# Nanobody design against a bacterial VRR-NUC domain protein

The target was a bacterial VRR-NUC domain-containing protein, possibly represented by just one domain, and the binder was a 112-residue nanobody (VHH). No experimental measurements were used: all structures and binding effects were computational predictions.

Target sequence: MRESTLQRRAIEYLRESGAYVFKVVGSAMQQRGTPDILCCYRGRMMGIEFKQPCKKPTKLQEVELQKIRDSGGIGVVIDDLM

Starting nanobody: EVQLVESGGGLVQAGGSLRLSCVASGISIKGLTLAWYRQPPGNERDWVATIILGYTSYADSVKGRFTVSRDNAKNTLYLQMNSLEPEDTATYYCWDSDNRIWGQGTLVTVSS

Structure prediction before any mutation:
């Protein structure tokens, strides 16, 4: 499944599950490694990276996800639909 | 009151498998964001896996070898660990992200 399809279906599912979902659109002012999606779910910040099953996040992306976890949020990499 | 209790740890040879359990009491795990962490001897606690809604996510070092799952009827979170390596030696903790509760931990020792 292509990453864009995985992302779109995940956004729909997250919203149906009650999450406030913001898709991060790149810009020149945006820090590198920002997760593909930021959302608020059950009062918690969540950062999500989408990858094809054989791929892994860059080191920069993983650092950003870890910063979210260290701050009390949820940082995950999704490479599969439910 | 609200407790998470891990079990299933032990001594296993490299290449072996173990299944860890984390039983919750005082709350239902349905809908919660749950995770496994591990603390190798003398090191910091590292993230291993998270289950959130219908998604699972894994640290790169365990991807393909470990599987997190939950059984809402038994109020239990599982970690299936396959192809264990000595580097997997650690105390494993379950973490309830929503209520910010740690379990007491279960020791896994992988011998070469």
């Amino acid at each position: 499944m292509r990453e864009s399809t995985l992302q779109r279906r995940a956004i729909e599912y997250l919203r149906e599950s009650g999450a406030y979902v913001f898709k991060v659109v790149g810009s020149a002012m945006q820090q590198r490694g920002t997760p593909d999606i930021l959302c608020c779910y059950r009062g918690r910040m969540m950062g999500i990276e989408f990858k094809q099953p054989c791929k892994k996040p860059t080191k920069l992306q993983e650092v950003e996800l870890q910063k979210i976890r260290d701050s009390g949020g949820i940082g995950v990499v999704i490479d599969d639909l439910m | 009151e609200v407790q998470l209790v891990e079990s299933g740890g032990g001594l296993v040879q490299a290449g072996g498998s173990l299944r860890l359990s984390c039983v919750a009491s005082g709350i239902s795990i349905k809908g919660l964001t749950l995770a496994w962490y591990r603390q190798p001897p003398g090191n910091e606690r590292d993230w291993v896996a998270t289950i959130i809604l219908g998604y699972t996510s894994y640290a790169d070092s365990v991807k393909g070898r470990f599987t997190v799952s939950r059984d809402n009827a038994k109020n239990t979170l599982y970690l299936q660990m396959n192809s264990l390596e000595p580097e997997d030696t650690a105390t494993y903790y379950c973490w309830d992200s929503d209520n910010r509760i740690w379990g007491q931990g279960t020791l896994v020792t992988v011998s070469s």

Numbering is sequential along each chain and follows no antibody scheme. The target site combined a helix bearing Ala10, Tyr13 and Ser17, strand residues including Tyr41, Met46 and Ile74 to Ile78, and a basic patch at Arg42 and Arg44. Each candidate mutated the best nanobody so far, the incumbent, and was compared with it.

## Ser57→Glu

Ser57 in CDR2 lay against target Val76 and hydrogen-bonded to the Val77 backbone. For this candidate, predicted binding was far weaker than the incumbent's. No reliable pose emerged; a long, charged side chain probably fitted poorly against the strand.

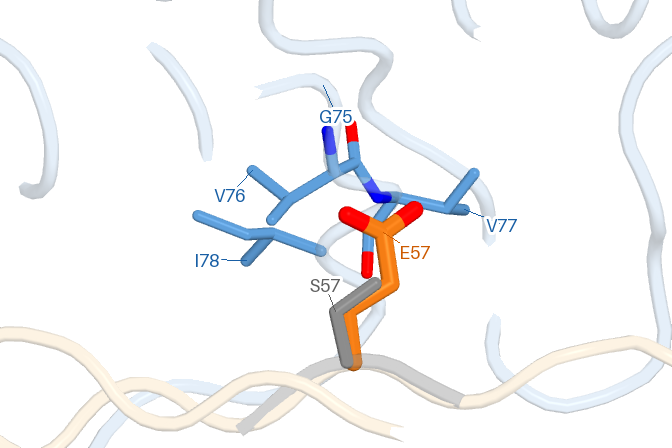
Ser57→Glu overlaid on the incumbent's pose near target Val76 and Val77, with the old side chain gray, the new one orange and target residues blue. The close-ups each come from a single predicted structure, whose polar contacts are dashed; the text counts only contacts that most of the models share.

## Tyr55→Val

Tyr55 in CDR2 rested on target Ala10, Tyr13 and Ile78. With valine in place, predicted binding fell sharply. The complex could not be modelled confidently, and valine was probably too short to span this hydrophobic patch.

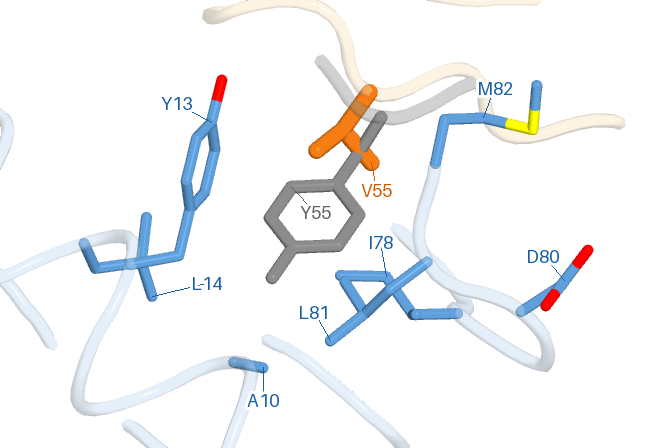
Tyr55→Val near target Ala10, Tyr13 and Ile78.

## Thr33→Phe

Thr33 in CDR1 touched target Ile74. The candidate's computed affinity was much lower than the incumbent's. Its placement was uncertain, perhaps because a rigid ring could not fit there.

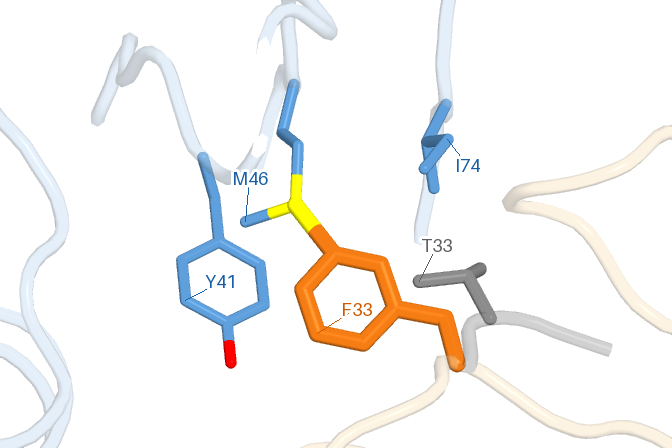
Thr33→Phe near target Tyr41, Met46 and Ile74.

## Leu32→Val

Leu32 in CDR1 only grazed target Arg42. The predicted outcome was a wash. Valine stayed equally peripheral, and a new hydrogen bond from the binder's Gly31 backbone to Arg42 brought no evident benefit.

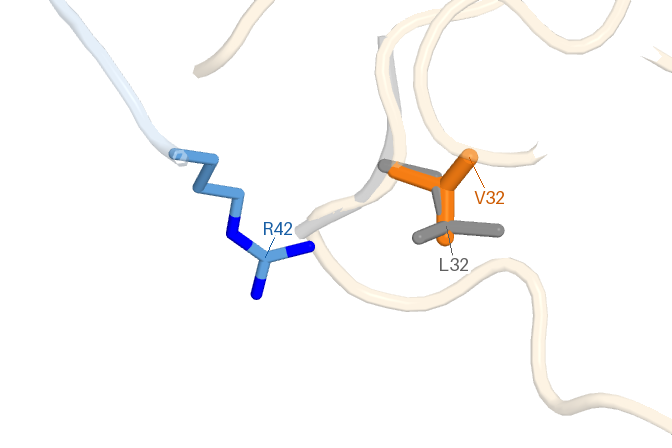
Leu32→Val beside target Arg42.

## Asp98→Asn

Asp98 in CDR3 formed a salt bridge with target Arg42. The mutation weakened predicted binding and left no trustworthy pose. Asparagine has nearly the same shape, so the lost negative charge was the likely cause.

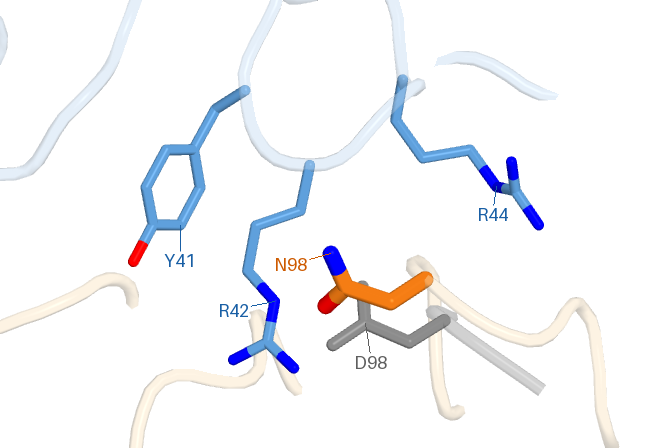
Asp98→Asn near target Arg42 and Arg44.

## Thr33→Trp + Thr56→Ser + Arg100→Leu

Thr33 touched target Ile74, Thr56 in CDR2 brushed Val77, and Arg100 in CDR3 sat near the like-charged Arg44. The complex was predicted to be much less tight than the incumbent's, with no dependable pose. Tryptophan may have repeated phenylalanine's problem, but the mutations could not be separated.

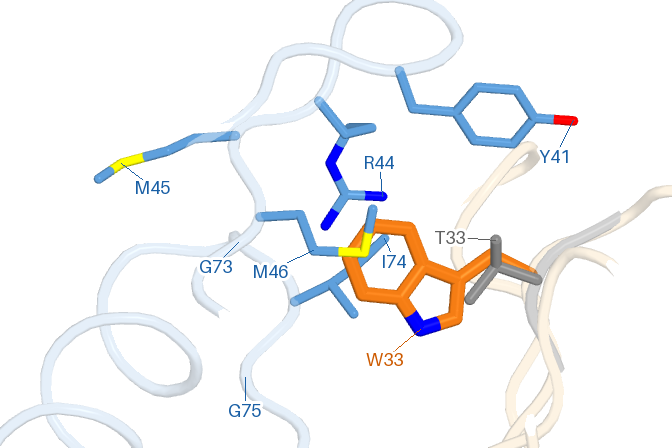
Thr33→Trp overlaid on the incumbent's pose near target Tyr41, Met46 and Ile74.

## Ile52→Val

Ile52 in CDR2 nestled against target Tyr41, Met46 and Ile74. This candidate's predicted binding was stronger, and it became the incumbent. Valine kept only the Tyr41 contact in this model, so contacts did not explain the gain; the smaller side chain may have eased crowding.

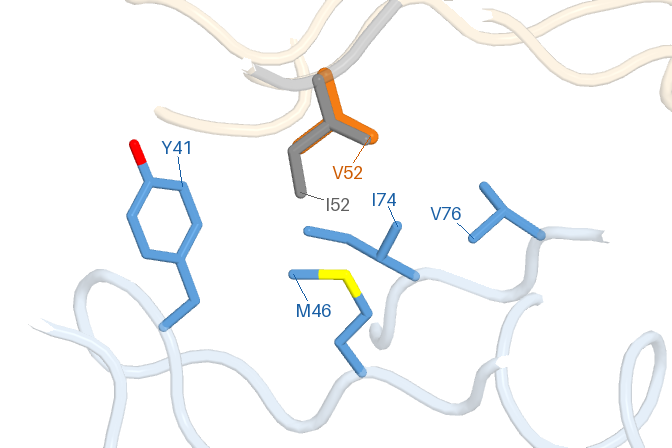
Ile52→Val among target Tyr41, Met46 and Ile74.

## Ser97→Asn

Ser97 in CDR3 hydrogen-bonded through its backbone to target Arg44. With asparagine in place, predicted binding rose, and the mutation was carried forward. That bond persisted, while binder Gly31 gained a backbone hydrogen bond to target Arg42, Tyr55 reached Leu14 and Arg100 met Gly72. The benefit may have come from resettling of the whole interface.

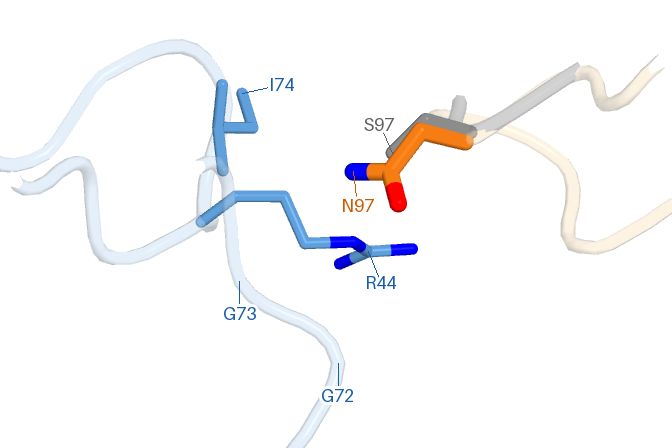
Ser97→Asn near target Arg44 and Gly72.

## Tyr55→Phe

Tyr55 now covered target Tyr13, Leu14, Ile78 and Leu81. Computed affinity was similar, and the incumbent stayed. Phenylalanine kept those contacts and added Ala10, suggesting that the ring mattered and the hydroxyl was dispensable. Elsewhere, binder Thr56 met target Met82, while Gly31 lost Arg42 and Val52 lost a regained Met46 contact.

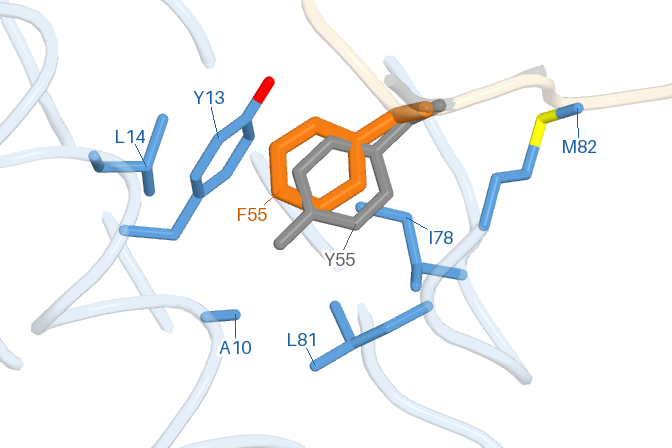
Tyr55→Phe against target Ala10, Tyr13, Leu14, Ile78 and Leu81.

## Tyr55→Arg

Arginine replaced the same ring on target Tyr13, Leu14, Ile78 and Leu81. The predicted outcome was a loss. Arginine formed a salt bridge with target Asp80 and hydrogen bonds to the Leu81 and Met82 backbones, but left Tyr13, Leu14 and Ile78. The new polar contacts apparently could not repay the lost hydrophobic burial.

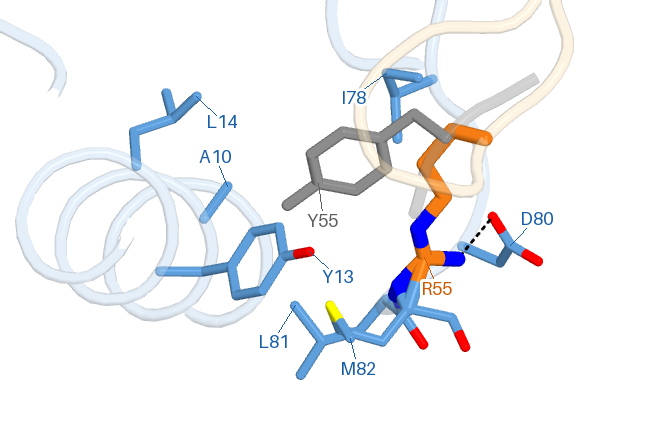
Tyr55→Arg near target Tyr13, Asp80, Leu81 and Met82.

## Gly54→Lys

The backbone of Gly54 in CDR2 hydrogen-bonded to target Tyr13. The mutation had essentially no effect on predicted binding and was not kept. Lysine preserved the bond and leaned on target Tyr13 and Met82, suggesting spare room here.

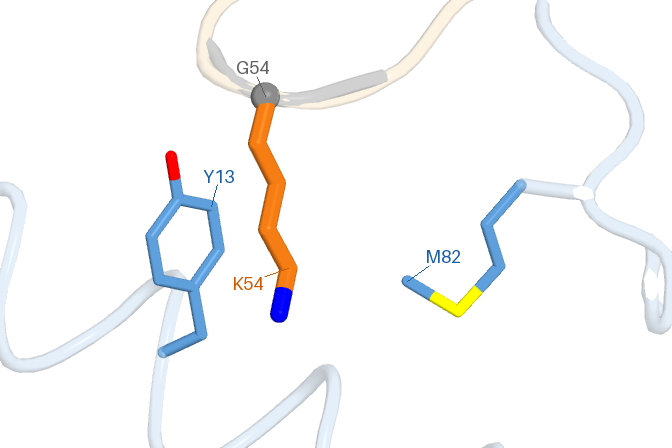
Gly54→Lys beside target Tyr13 and Met82.

## Leu53→Trp + Ser57→Tyr + Arg100→Tyr

Leu53 in CDR2 contacted target Tyr13, Ser17 and Tyr41. Ser57 held Val76 and Val77, while Arg100 lay against Arg44 and hydrogen-bonded to the Gly72 backbone. The complex was predicted to be far looser than the incumbent's and had no credible pose. Added bulk at position 57 was one suspect, though no mutation was isolated.

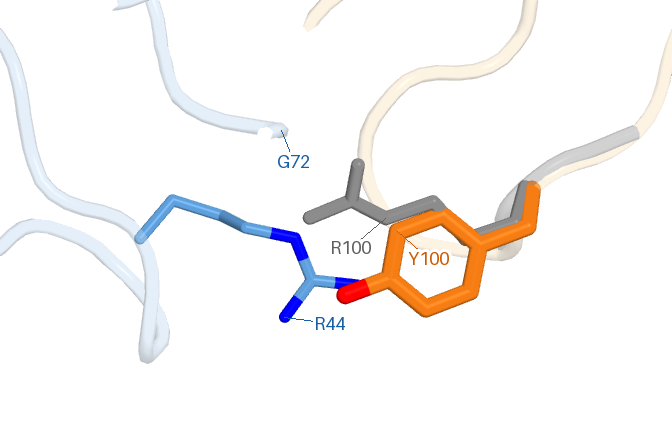
Arg100→Tyr overlaid on the incumbent's pose near target Arg44 and Gly72.

## Gly31→Asn

Gly31 in CDR1 made a backbone hydrogen bond to target Arg42. This candidate's predicted binding was on par with the incumbent's. The bond, which needed no side chain, survived, while binder Tyr55 lost touch with target Leu14.

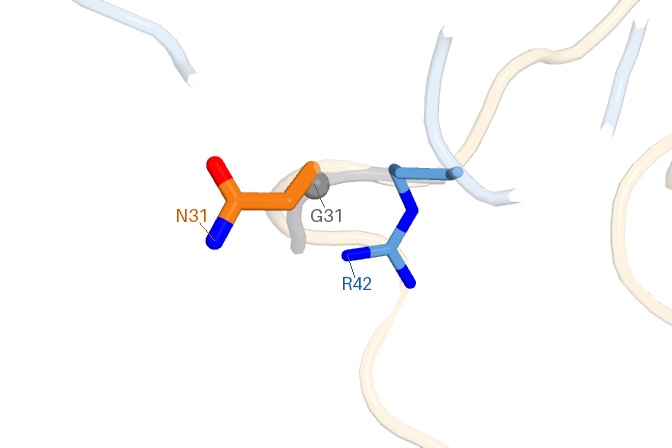
Gly31→Asn beside target Arg42.

## Gly31→Gln

The longer amide replaced the same glycine bonded to target Arg42. With glutamine in place, predicted binding stayed level, and glycine was retained. Glutamine added a side-chain hydrogen bond and packing against Arg42, perhaps too solvent-exposed to help.

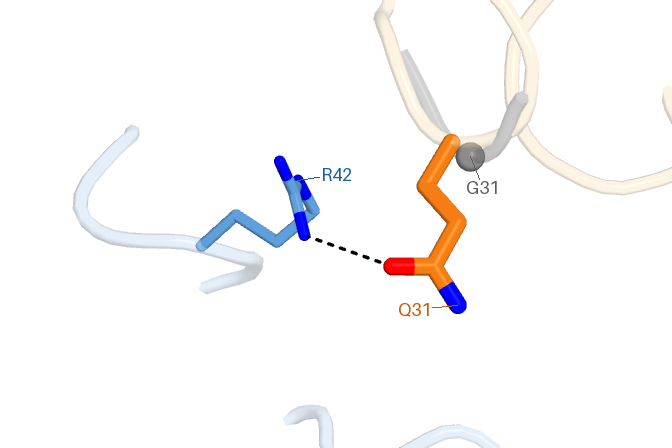
Gly31→Gln beside target Arg42.

## Gly54→Lys + Tyr55→Phe + Thr56→Leu

Gly54 bonded to target Tyr13, Tyr55 covered the patch around Leu14, and Thr56 skimmed Val77. Computed affinity was higher, making this the incumbent. Lys54 lay on target Tyr13 and Leu81, Phe55 added Ala10, and Leu56 lightly touched Val77 and Ile78. Binder Asn97 gained a hydrogen bond to Arg44, while Gly31 lost its bond to Arg42. The first two mutations had been neutral alone and the third was never tested alone, so the credit went to the combination.

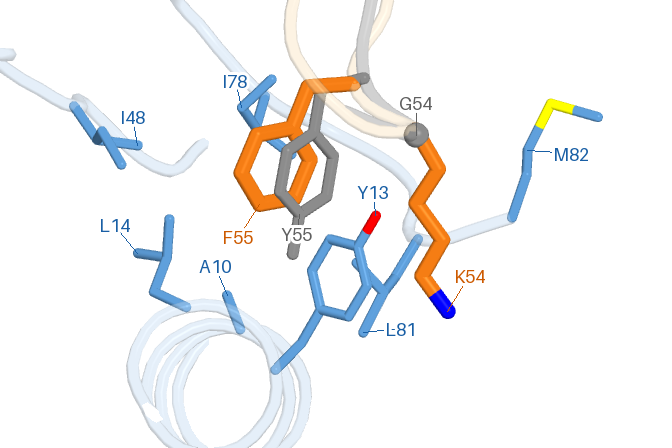
Tyr55→Phe and Gly54→Lys near target Ala10, Tyr13, Leu14, Ile78 and Leu81.

## Lys54→Val + Phe55→Asp + Asn97→Arg

Lys54 and Phe55 covered the target surface around Tyr13 and Leu81, and Asn97 hydrogen-bonded to Arg44. The predicted outcome was a large loss, without a reliable pose. Aspartate on a hydrophobic patch and arginine facing arginine were both plausible causes.

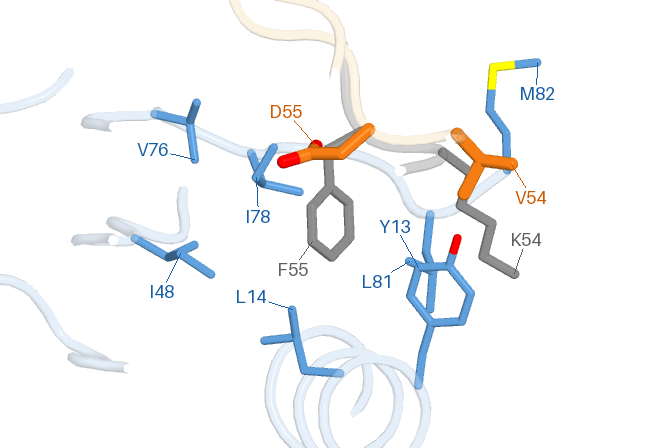
Phe55→Asp and Lys54→Val overlaid on the incumbent's pose near target Tyr13, Leu14 and Leu81.

## Thr33→Met + Leu53→Gly + Asn97→Val

Thr33 touched target Ile74, Leu53 contacted Tyr13, Ser17 and Tyr41, and Asn97 bonded to Arg44. Together the mutations left predicted binding about unchanged and were not adopted. Flexible Met33 spread across target Tyr41, Arg42, Arg44 and Ile74, while Val97 kept the backbone bond and rested on Arg44 and Ile74. Gly53 made only faint contacts, and binder Arg100 left target Gly72. Gains and losses may have cancelled.

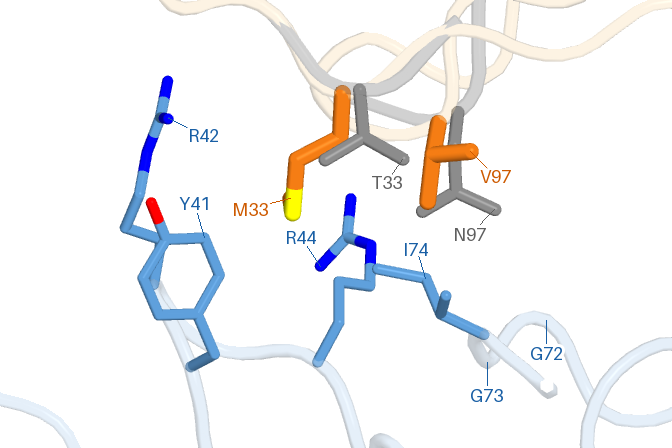
Asn97→Val and Thr33→Met near target Tyr41, Arg42, Arg44 and Ile74.

## The final design

The best design carried Ile52→Val + Gly54→Lys + Tyr55→Phe + Thr56→Leu + Ser97→Asn. It was predicted to bind far better than the starting nanobody, with a confidently modelled interface.

Final sequence: EVQLVESGGGLVQAGGSLRLSCVASGISIKGLTLAWYRQPPGNERDWVATIVLKFLSYADSVKGRFTVSRDNAKNTLYLQMNSLEPEDTATYYCWDNDNRIWGQGTLVTVSS

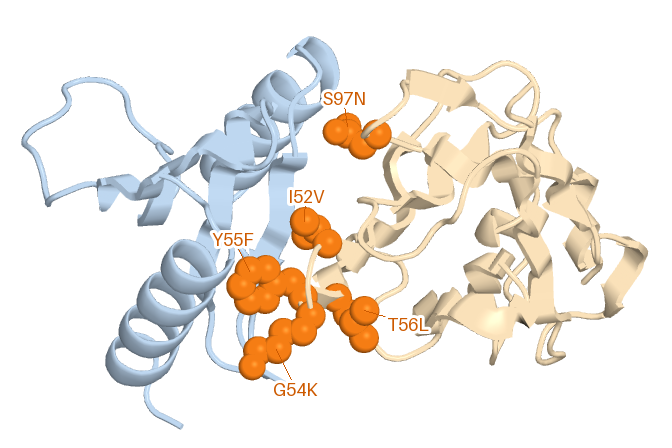
The final complex, with the target pale blue, the binder pale orange and side chains differing from the start as orange spheres.

## What the target wants from a binder

The predictions favored a CDR2 fitted to the target's hydrophobic surface. Binder position 55 needed an aromatic ring over target Ala10, Tyr13, Leu14, Ile78 and Leu81. Position 52 preferred valine to isoleucine against Tyr41, Met46 and Ile74, and position 57 suited a small hydrogen-bonding serine beside Val76 and Val77. Lys54 and Leu56 were favored as a set with Phe55.

At the target's basic patch, the predictions favored acidic Asp98 opposite Arg42 and neutral Asn97 by Arg44. Binder framework residues Asp60 and Lys63 kept salt bridges to target Lys56 and Asp79, though neither was varied. Positions 31 and 32 tolerated the changes tried without benefit.

The predictions argued against aromatic rings at binder position 33, small or charged residues at 55, glutamate at 57 and removing the charge at 98. Extra contacts alone did not reliably improve predicted binding.